Designing a minibinder against a DUF4920 domain-containing protein

Target, from the Bacteroidota/Chlorobiota group: MKYIKFLPVIIFLFSFTALSQNDDMKKEGEKVEAKELADGILYGADINSDLKVLGVADIYNDTSAYVGKTVVLKGNMSELCRTGGCWTVLSDGTNNIRALTLHKFIMPKEMDITGKVAVVEGVFSIKEITEEQAKHFAEEAGTDPNLVKGPQKMYRILATGIKILK

Starting binder, 88 residues: MPPEYEYDKEMDLATVKVNGKTYFVNIHEIYPEKIGGFDILLVRAAYYDKKLKRFISIELGIQYEKEGKLTEEEMIELAMQGIAEVLQ

Predicted starting complex, target first:
């Protein structure tokens, strides 16, 4: 990094619904727009159809085989980040894997995920998180953080794309 | 004492310590945009305020100077500096 400076800069605090001082300027998207497909809605990059589609249990049965590898995971959506649509949890009823969008794309935060199935592509990894961090993720999901006890292992996919099936 | 911040890319989670408080901040969007002839990094983020029991939005425009595109690491660093300053 050769020349990035925090200049004497006007930092704007504005709500999503507030008028911007530059509202007549049109954003040019670096965002990846959602793509409607015959079988669902794709957020982010295309899912590689050449990769084997795994279930949550397949990964849990042999996590060391998948750590650091790109996987395609299919599962029931059990949680969604309600603050910004930046992660979802895929579940098999017992085990959970969190798919993170890494602020490269988002899902609608108000989406009804009841009964939804998603297919996610990305790199699988495991991270130990503190109780406080786990409580924070419960807050983002709109669930009771007081039900969280102790540190957790977070099984996750750093997602390049998430397709939510019809 | 200057704000301390850390971004964990594997969790996509920012931690900001300001004035003895710790904030967990979700960064929803970061993208550069040219506004009025200036290079501006737009940041949309939120944190949970435990006292108010609600999420508080942080929406920033940060002017920067660089030839070429910002890297992801540079965008995160600018975003974290701006977020920490707002929380001060």
């Amino acid at each position: 990094m050769k020349y990035i400076k925090f200049l004497p800069v006007i930092i704007f605090l504005f709500s999503f619904t507030a008028l911007s001082q530059n509202d007549d300027m049109k954003k040019e998207g670096e965002k990846v727009e959602a793509k409607e497909l015959a079988d669902g809605i794709l957020y982010g990059a295309d899912i590689n159809s050449d990769l084997k589609v795994l279930g949550v249990a397949d990964i849990y049965n042999d996590t060391s085989a998948y750590v650091g590898k790109t996987v395609v995971l299919k599962g029931n959506m059990s949680e969604l980040c309600r603050t910004g649509g930046c992660w979802t949890v895929l579940s098999d009823g017992t085990n959970n894997i969190r798919a993170l969008t890494l602020h490269k794309f988002i899902m609608p935060k108000e989406m009804d995920i009841t009964g939804k199935v998603a297919v996610v592509e990305g790199v699988f990894s495991i991270k130990e998180i503190t109780e406080e961090q786990a409580k924070h993720f419960a807050e983002e999901a709109g669930t009771d953080p007081n039900l969280v006890k102790g540190p957790q292992k977070m099984y996750r996919i750093l997602a390049t794309g998430i397709k939510i099936l019809k | 004492m200057p704000p301390e911040y850390e971004y964990d890319k594997e969790m996509d989670l920012a931690t900001v310590k300001v004035n003895g408080k710790t904030y967990f901040v979700n960064i929803h969007e970061i993208y550069p945009e040219k506004i009025g002839g200036f290079d501006i990094l737009l940041v949309r983020a939120a944190y949970y305020d435990k006292k108010l029991k609600r999420f508080i939005s942080i929406e920033l425009g940060i002017q920067y100077e660089k030839e070429g595109k910002l890297t992801e690491e540079e965008m995160i660093e600018l975003a974290m500096q701006g977020i920490a300053e707002v929380l001060q």

The site on the target takes in a helix spanning Glu132 to Glu140, strand residues including Lys127, Ile129, Met154 and Arg156, loops around Thr83 and His103, and parts of the N-terminal region. All structures and effects here are computed from models of the interface, not measured. Each step changes the incumbent, the best binder so far, and is compared with it.

Step 1 makes Glu29→Arg/Phe55→Asp in the binder's third and fifth strands. The starting binder has no reliable placement on the target, so neither old residue has known partners. Predicted binding is about the same, and the start remains the incumbent. Arg29 only grazes target Glu28, and Asp55 target Thr83, apparently too little to help.

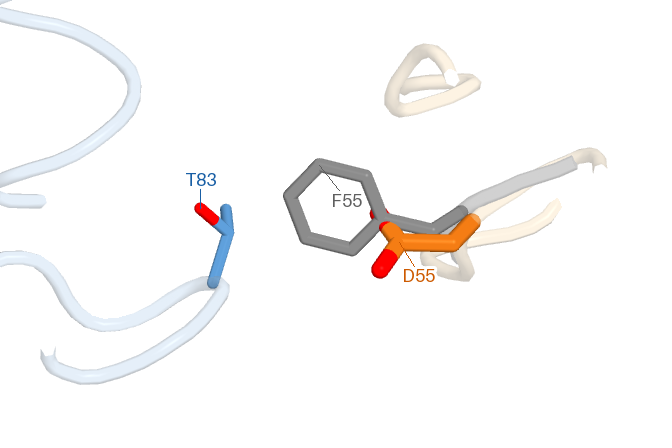
Phe55→Asp near target Thr83, with the old binder laid onto the new pose, the old side chain gray, the new one orange and the target blue. In every panel, a dashed line is a polar contact in that particular model; the text follows the consensus of the predictions, so the two can differ.

Step 2, Arg44→Glu/Lys66→Glu/Glu72→Trp, alters a strand, a loop and the helix, again with no known contacts. The variant is predicted to bind much as before and is set aside. Trp72 rests against target His103, Glu44 brushes target Lys27, and Glu66 finds no lasting partner.

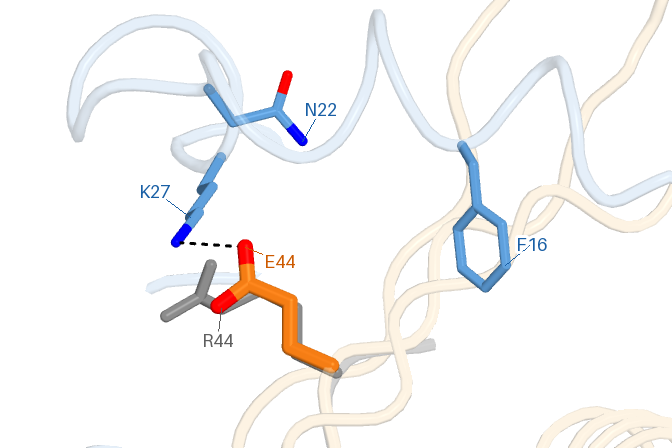
Arg44→Glu with target Phe16, Asn22 and Lys27.

Step 3 is His28→Glu/Glu29→Gly, at third-strand neighbors whose partners are likewise unknown. Binding is predicted to be weaker, and the pair is dropped. The variant has no dependable pose either. Glycine may loosen the strand, but the two effects cannot be separated.

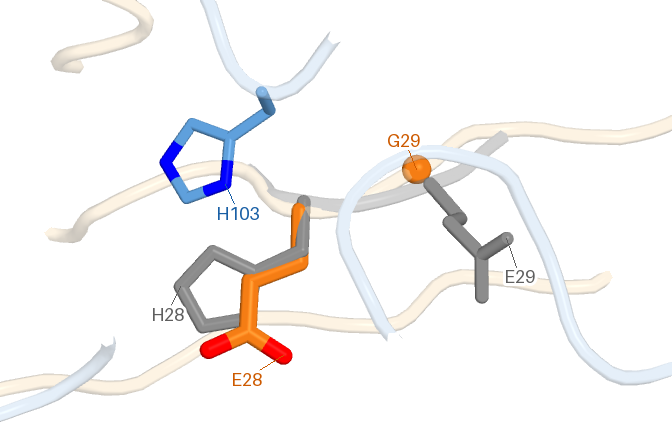
His28→Glu/Glu29→Gly near target His103, with the old binder laid onto the new pose.

Step 4, Glu10→Tyr, swaps an acid for an aromatic ring in a loop that has no established contacts. This binder is predicted to bind more weakly and is discarded. Its placement stays uncertain, so contacts offer no explanation, though the lost charge may matter.

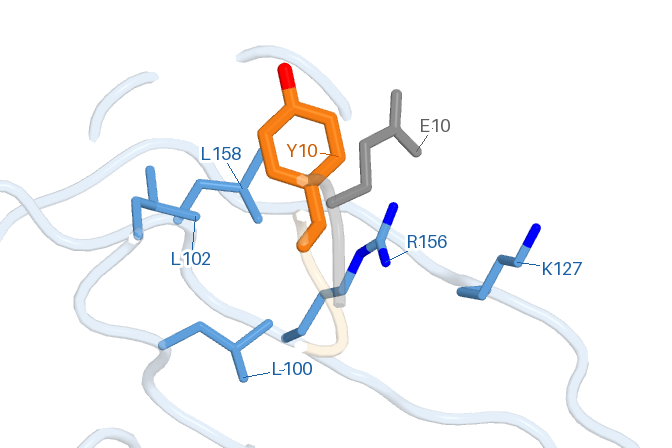
Glu10→Tyr with target Leu100, Leu102, Lys127, Arg156 and Leu158.

Step 5, Glu10→Gln/Met11→Glu, moves the negative charge one place along the same unplaced loop. Weaker binding is predicted, and the start stays. There is still no settled pose. Losing the acid at 10 or the nonpolar side chain at 11 could each be responsible.

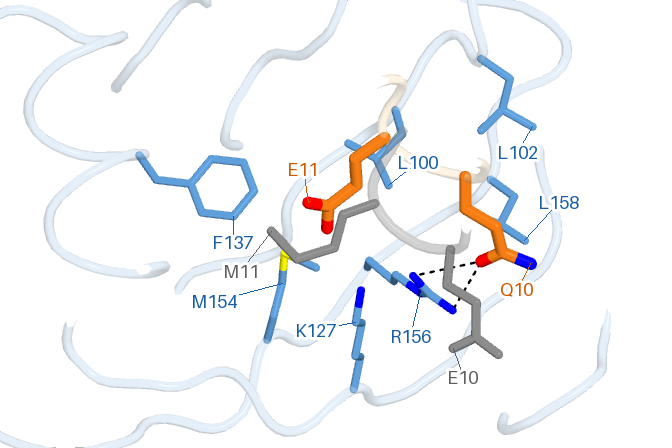
Glu10→Gln/Met11→Glu among target Lys127, Phe137, Met154 and Arg156, with the old binder laid onto the new pose.

Step 6 makes Met11→Leu alone, exchanging that unplaced methionine for a branched side chain. The result is predicted to bind more tightly and becomes the incumbent. The binder now has a defined pose, with Leu11 nestled against target Lys127, Ile129, Phe137 and Met154. Leucine is less flexible than methionine and probably fits this largely nonpolar patch well enough to anchor the loop.

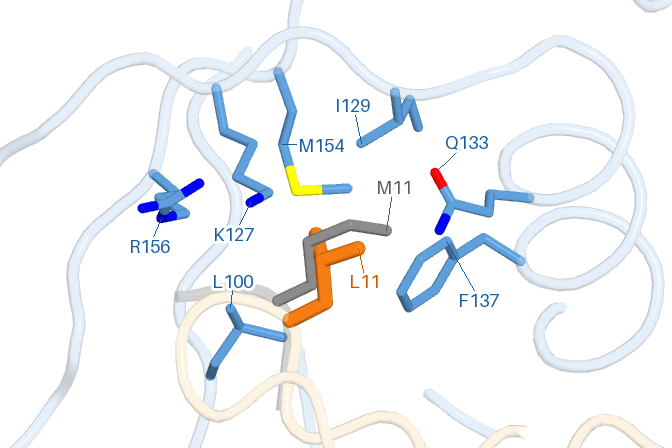
Met11→Leu among target Lys127, Ile129, Phe137 and Met154.

Step 7 is Glu29→Asp/Ile62→Leu/Gln81→Arg. Binder Glu29 lies against target Ile106, while strand residue Ile62 and helix residue Gln81 skim target Val9. Predicted binding hardly moves, so the incumbent stands. In a shifted pose, Asp29 grazes target His103, Leu62 grazes target Ile10, and Arg81 leans on target Phe6. Binder Ile27 gains a backbone hydrogen bond to His103 as binder Asp12 and Glu72 lose bonds to it, so the gains and losses may cancel.

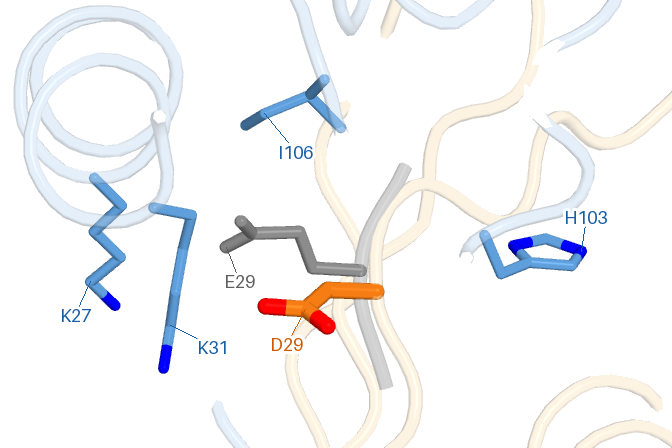
Glu29→Asp with target Lys27, Lys31, His103 and Ile106.

Step 8 tries Leu11→Glu/Asn26→Thr/Glu29→Gly. Leu11 occupies the nonpolar patch, third-strand Asn26 hydrogen-bonds to target His136 and Glu140, and Glu29 meets target Ile106. The variant is predicted to bind far more weakly and is rejected. It can no longer be placed reliably. Burying a charge at 11 is a likely cost, but the other changes also disturb contacts and may share the blame.

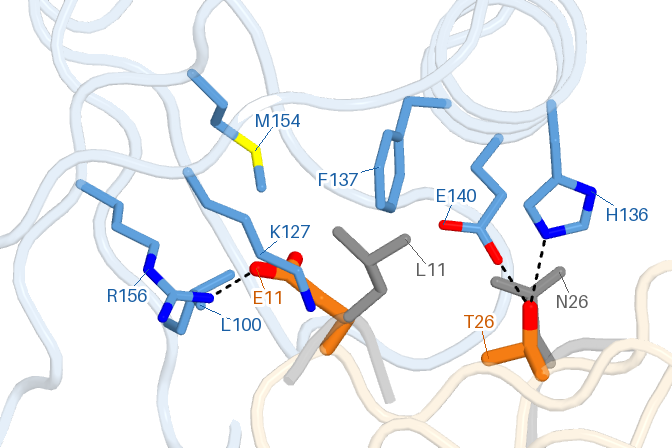
Leu11→Glu/Asn26→Thr with target Lys127, His136, Phe137, Glu140 and Met154.

Step 9, Tyr48→Phe, removes the hydroxyl from a fourth-strand ring that lies against target Glu139. The prediction is essentially unchanged, and tyrosine stays. Phe48 keeps that contact, although the pose shifts and binder Tyr31 leaves target Lys31. The hydroxyl seems to add little.

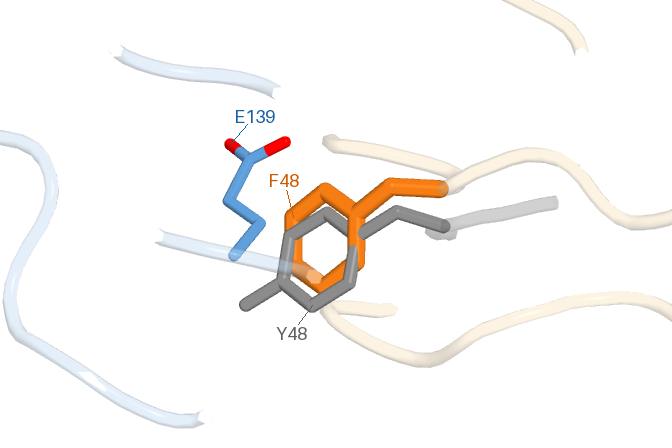
Tyr48→Phe beside target Glu139.

Step 10, Phe55→Gln, replaces a ring that touches target Thr83, His136, Glu139 and Glu140. The two binders are predicted to bind about equally, and the incumbent is retained. Gln55 gives up the helix contacts but stays against Thr83 and hydrogen-bonds to its backbone. Binder Glu65 gains a backbone bond with target Lys5, while binder Tyr31 loses target Lys31. The new bonds plausibly offset the lost packing.

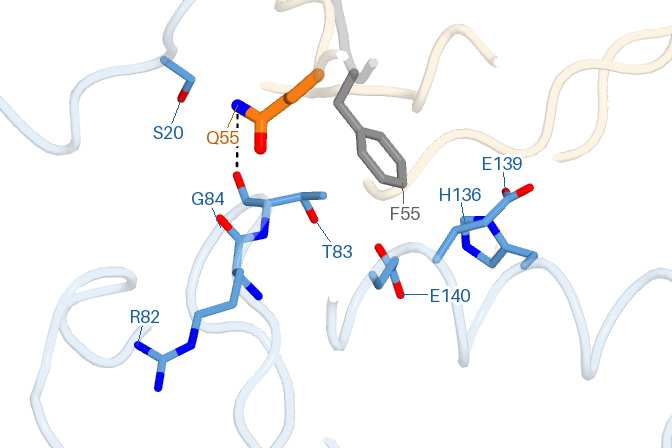
Phe55→Gln with target Thr83, His136, Glu139 and Glu140.

Step 11 combines Arg44→Leu/Phe55→His/Glu72→Tyr. Arg44 brushes target Asp23, Phe55 spans target Thr83 and the helix, and Glu72 makes a hydrogen bond to target His103 and a salt bridge to target Lys104. Binding is predicted to weaken, and none is kept. Leu44 has no steady partner, His55 retains only Thr83, and Tyr72 merely skims target Leu102 and His103. The shifted pose trades other contacts too. Losing Glu72's polar links along with the helix packing is a plausible cause.

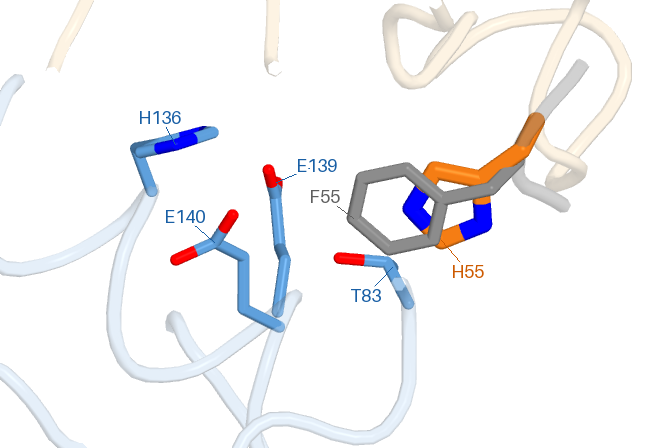
Phe55→His with target Thr83, His136, Glu139 and Glu140.

Step 12, Lys66→Leu, changes a loop residue with no lasting target contact. Predicted binding stays level, and the change is not adopted. The pose moves, bringing Leu66 against target Lys2, binder Leu70 against target Ile4, and binder Glu74 into a salt bridge with Lys2. Chain ends are often mobile, which may be why these contacts bring no clear benefit.

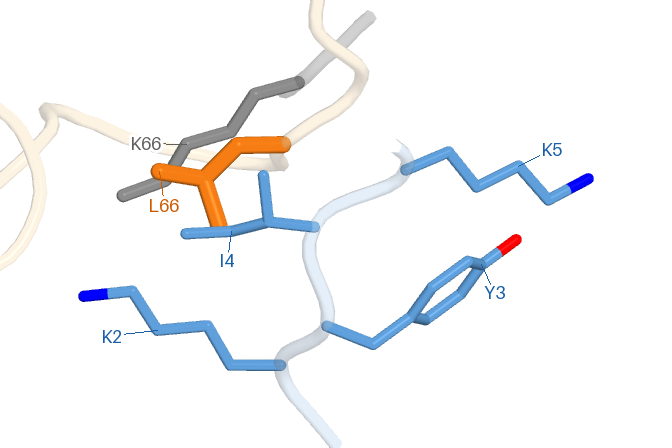
Lys66→Leu beside target Lys2, Tyr3, Ile4 and Lys5.

Step 13, Glu65→Arg, reverses the charge of the adjacent loop residue, also without a steady partner. No real difference in binding is predicted, so Glu65 remains. Despite a shift in pose, Arg65 does not engage the target either, which probably explains the indifference.

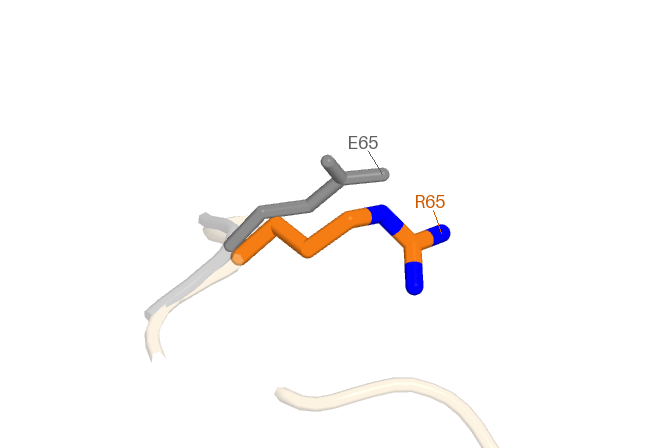
Glu65→Arg, with the old binder laid onto the new pose and no target residue close enough to draw.

Step 14 is Gly36→Asn/Tyr48→Gln. Loop residue Gly36 has no regular partner, and Tyr48 rests on target Glu139. This variant is predicted to bind more tightly and takes over as incumbent. The pose shifts, with Asn36 just reaching target Asp24 and Gln48 just reaching Glu139. Such faint contacts do not explain the gain, and neither change can be credited alone.

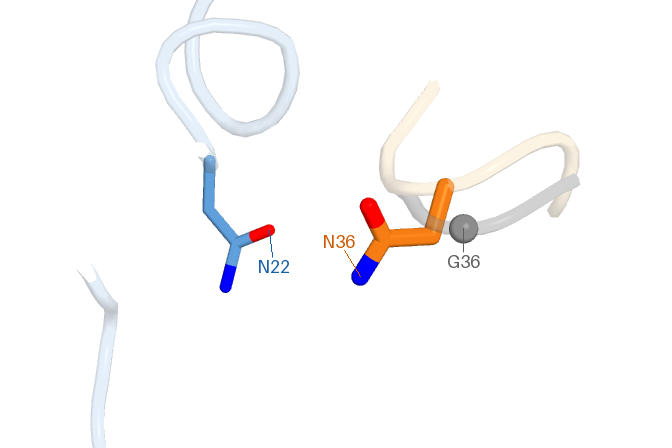
Gly36→Asn near target Asn22.

Step 15, Leu60→Val, shortens a fifth-strand side chain that sits against target Ile10. The shorter version is predicted to bind more weakly and is passed over. Val60 meets target Ile11 instead, perhaps a poorer fit in this pose.

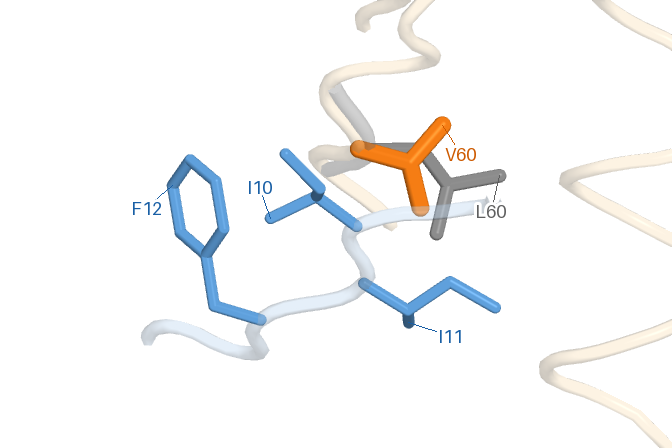
Leu60→Val with target Ile10, Ile11 and Phe12.

Step 16 makes Leu11→Lys/Glu33→Arg. Leu11 here contacts target Lys127, Ile129 and Met154, and third-strand Glu33 contacts target Lys27 and Gly29. Far weaker binding is predicted, and the incumbent holds. No trustworthy pose remains. Lysine would put a positive charge in the nonpolar patch beside target Lys127, a likely penalty, though Arg33 could contribute.

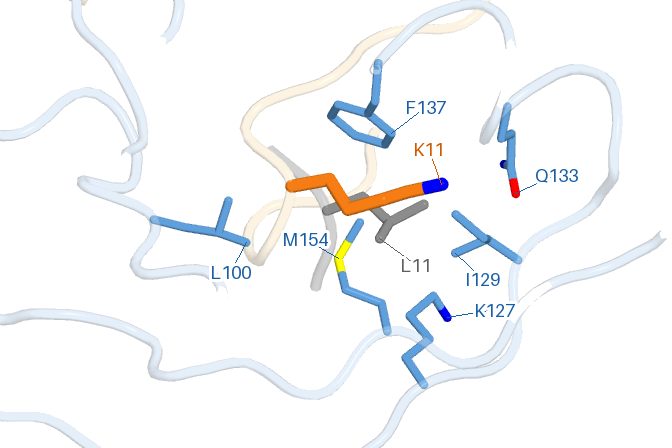
Leu11→Lys among target Lys127, Ile129, Phe137 and Met154, with the variant laid onto the earlier pose.

Step 17, Phe24→Lys, replaces a third-strand ring lying on target Glu132, Gln133 and His136. The lysine variant is predicted to bind more tightly and is the new incumbent. Lys24 forms a salt bridge with Glu132, and a charge probably suits this polar helix surface better than a ring. As the pose adjusts, binder Glu10, Leu11 and Asp12 gain packing against target Arg156, Gln133 and His103 respectively, though Asp12 loses a hydrogen bond to the backbone of target Leu102.

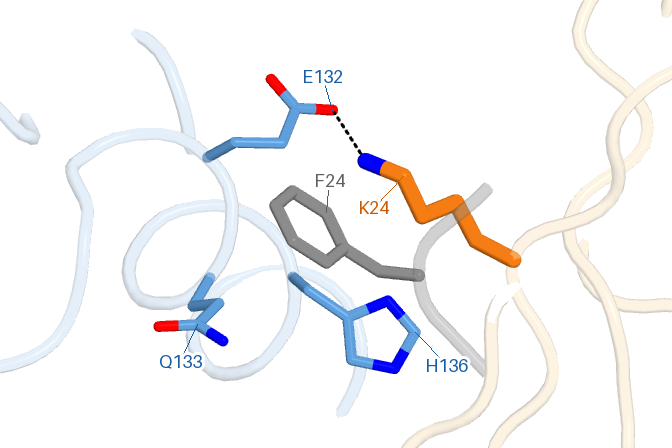
Phe24→Lys with target Glu132, Gln133 and His136.

Step 18 is Glu33→Arg/Leu42→Ile/Leu60→Val. Glu33 now only grazes target Gly29, and strand residues Leu42 and Leu60 have no steady target contact. Tighter binding is predicted, and all three are kept. Arg33 brushes target Lys26 and Lys27, Ile42 still lacks a partner, Val60 meets target Ile11, and the shifted pose sets binder Leu13 against target Phe137. No single change can claim the gain. Val60 was unfavorable alone in step 15, so its effect seems to depend on context. Tolerance of Arg33 here also points to Lys11 as the main problem in step 16.

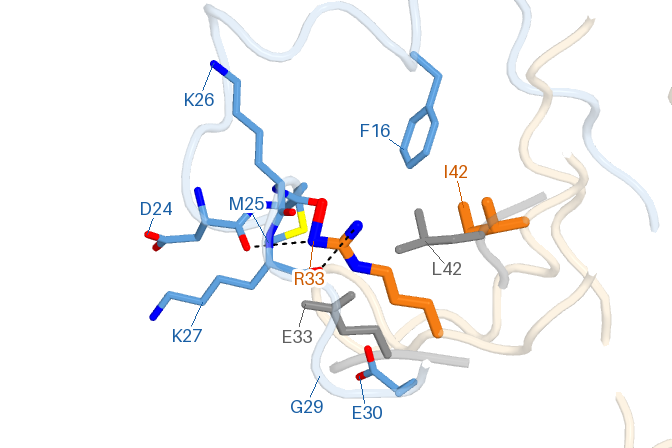
Glu33→Arg/Leu42→Ile with target Phe16, Met25, Lys26, Lys27 and Gly29.

This incumbent is the best design overall, with a confidently modelled interface and far tighter predicted binding than the start. It carries Met11→Leu/Phe24→Lys/Glu33→Arg/Gly36→Asn/Leu42→Ile/Tyr48→Gln/Leu60→Val.

Final binder: MPPEYEYDKELDLATVKVNGKTYKVNIHEIYPRKINGFDILIVRAAYQDKKLKRFISIEVGIQYEKEGKLTEEEMIELAMQGIAEVLQ

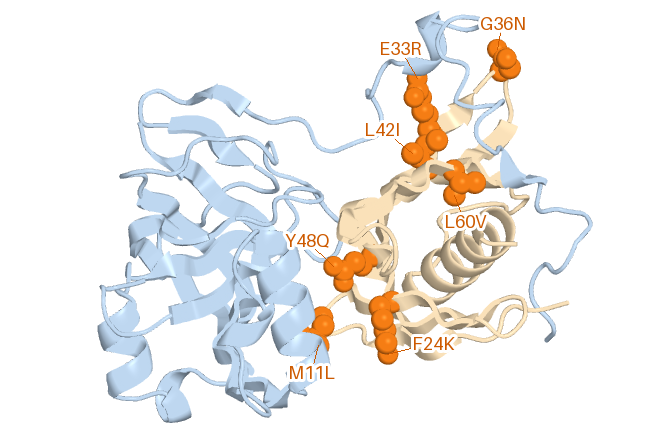
The whole final complex, with the target pale blue, the binder pale orange and the side chains that differ from the start as orange spheres.

The predictions favor a nonpolar anchor surrounded by matched polar contacts. Binder position 11 does best with leucine, set against target Ile129, Phe137 and Met154, with binder Leu13 also touching Phe137. Nearby, binder Asp8 and Glu10 pair with target Lys127, and Glu10 also with Arg156. Along the target helix, the models favor lysine at binder position 24 for Glu132, while binder Asn26 and Gln48 hydrogen-bond to Glu140 and Glu139. Position 55 accepts phenylalanine or glutamine beside target Thr83.

Target His103 is held by hydrogen bonds from binder Asp12, Glu72 and the Ile30 backbone, and Glu72 also pairs with target Lys104. Binder Ile40, Val60 and Ile62 cover the target's hydrophobic stretch from Val9 to Phe12. Many of these contacts are seen in the model without having been tested singly.

The predictions argue against a charge at binder position 11, removal of the acid at 10, and glycine at 29, although most of that evidence comes from combined changes. Changes at binder positions 65 and 66 bring no predicted gain, even when they add contacts with the target's N-terminal tip.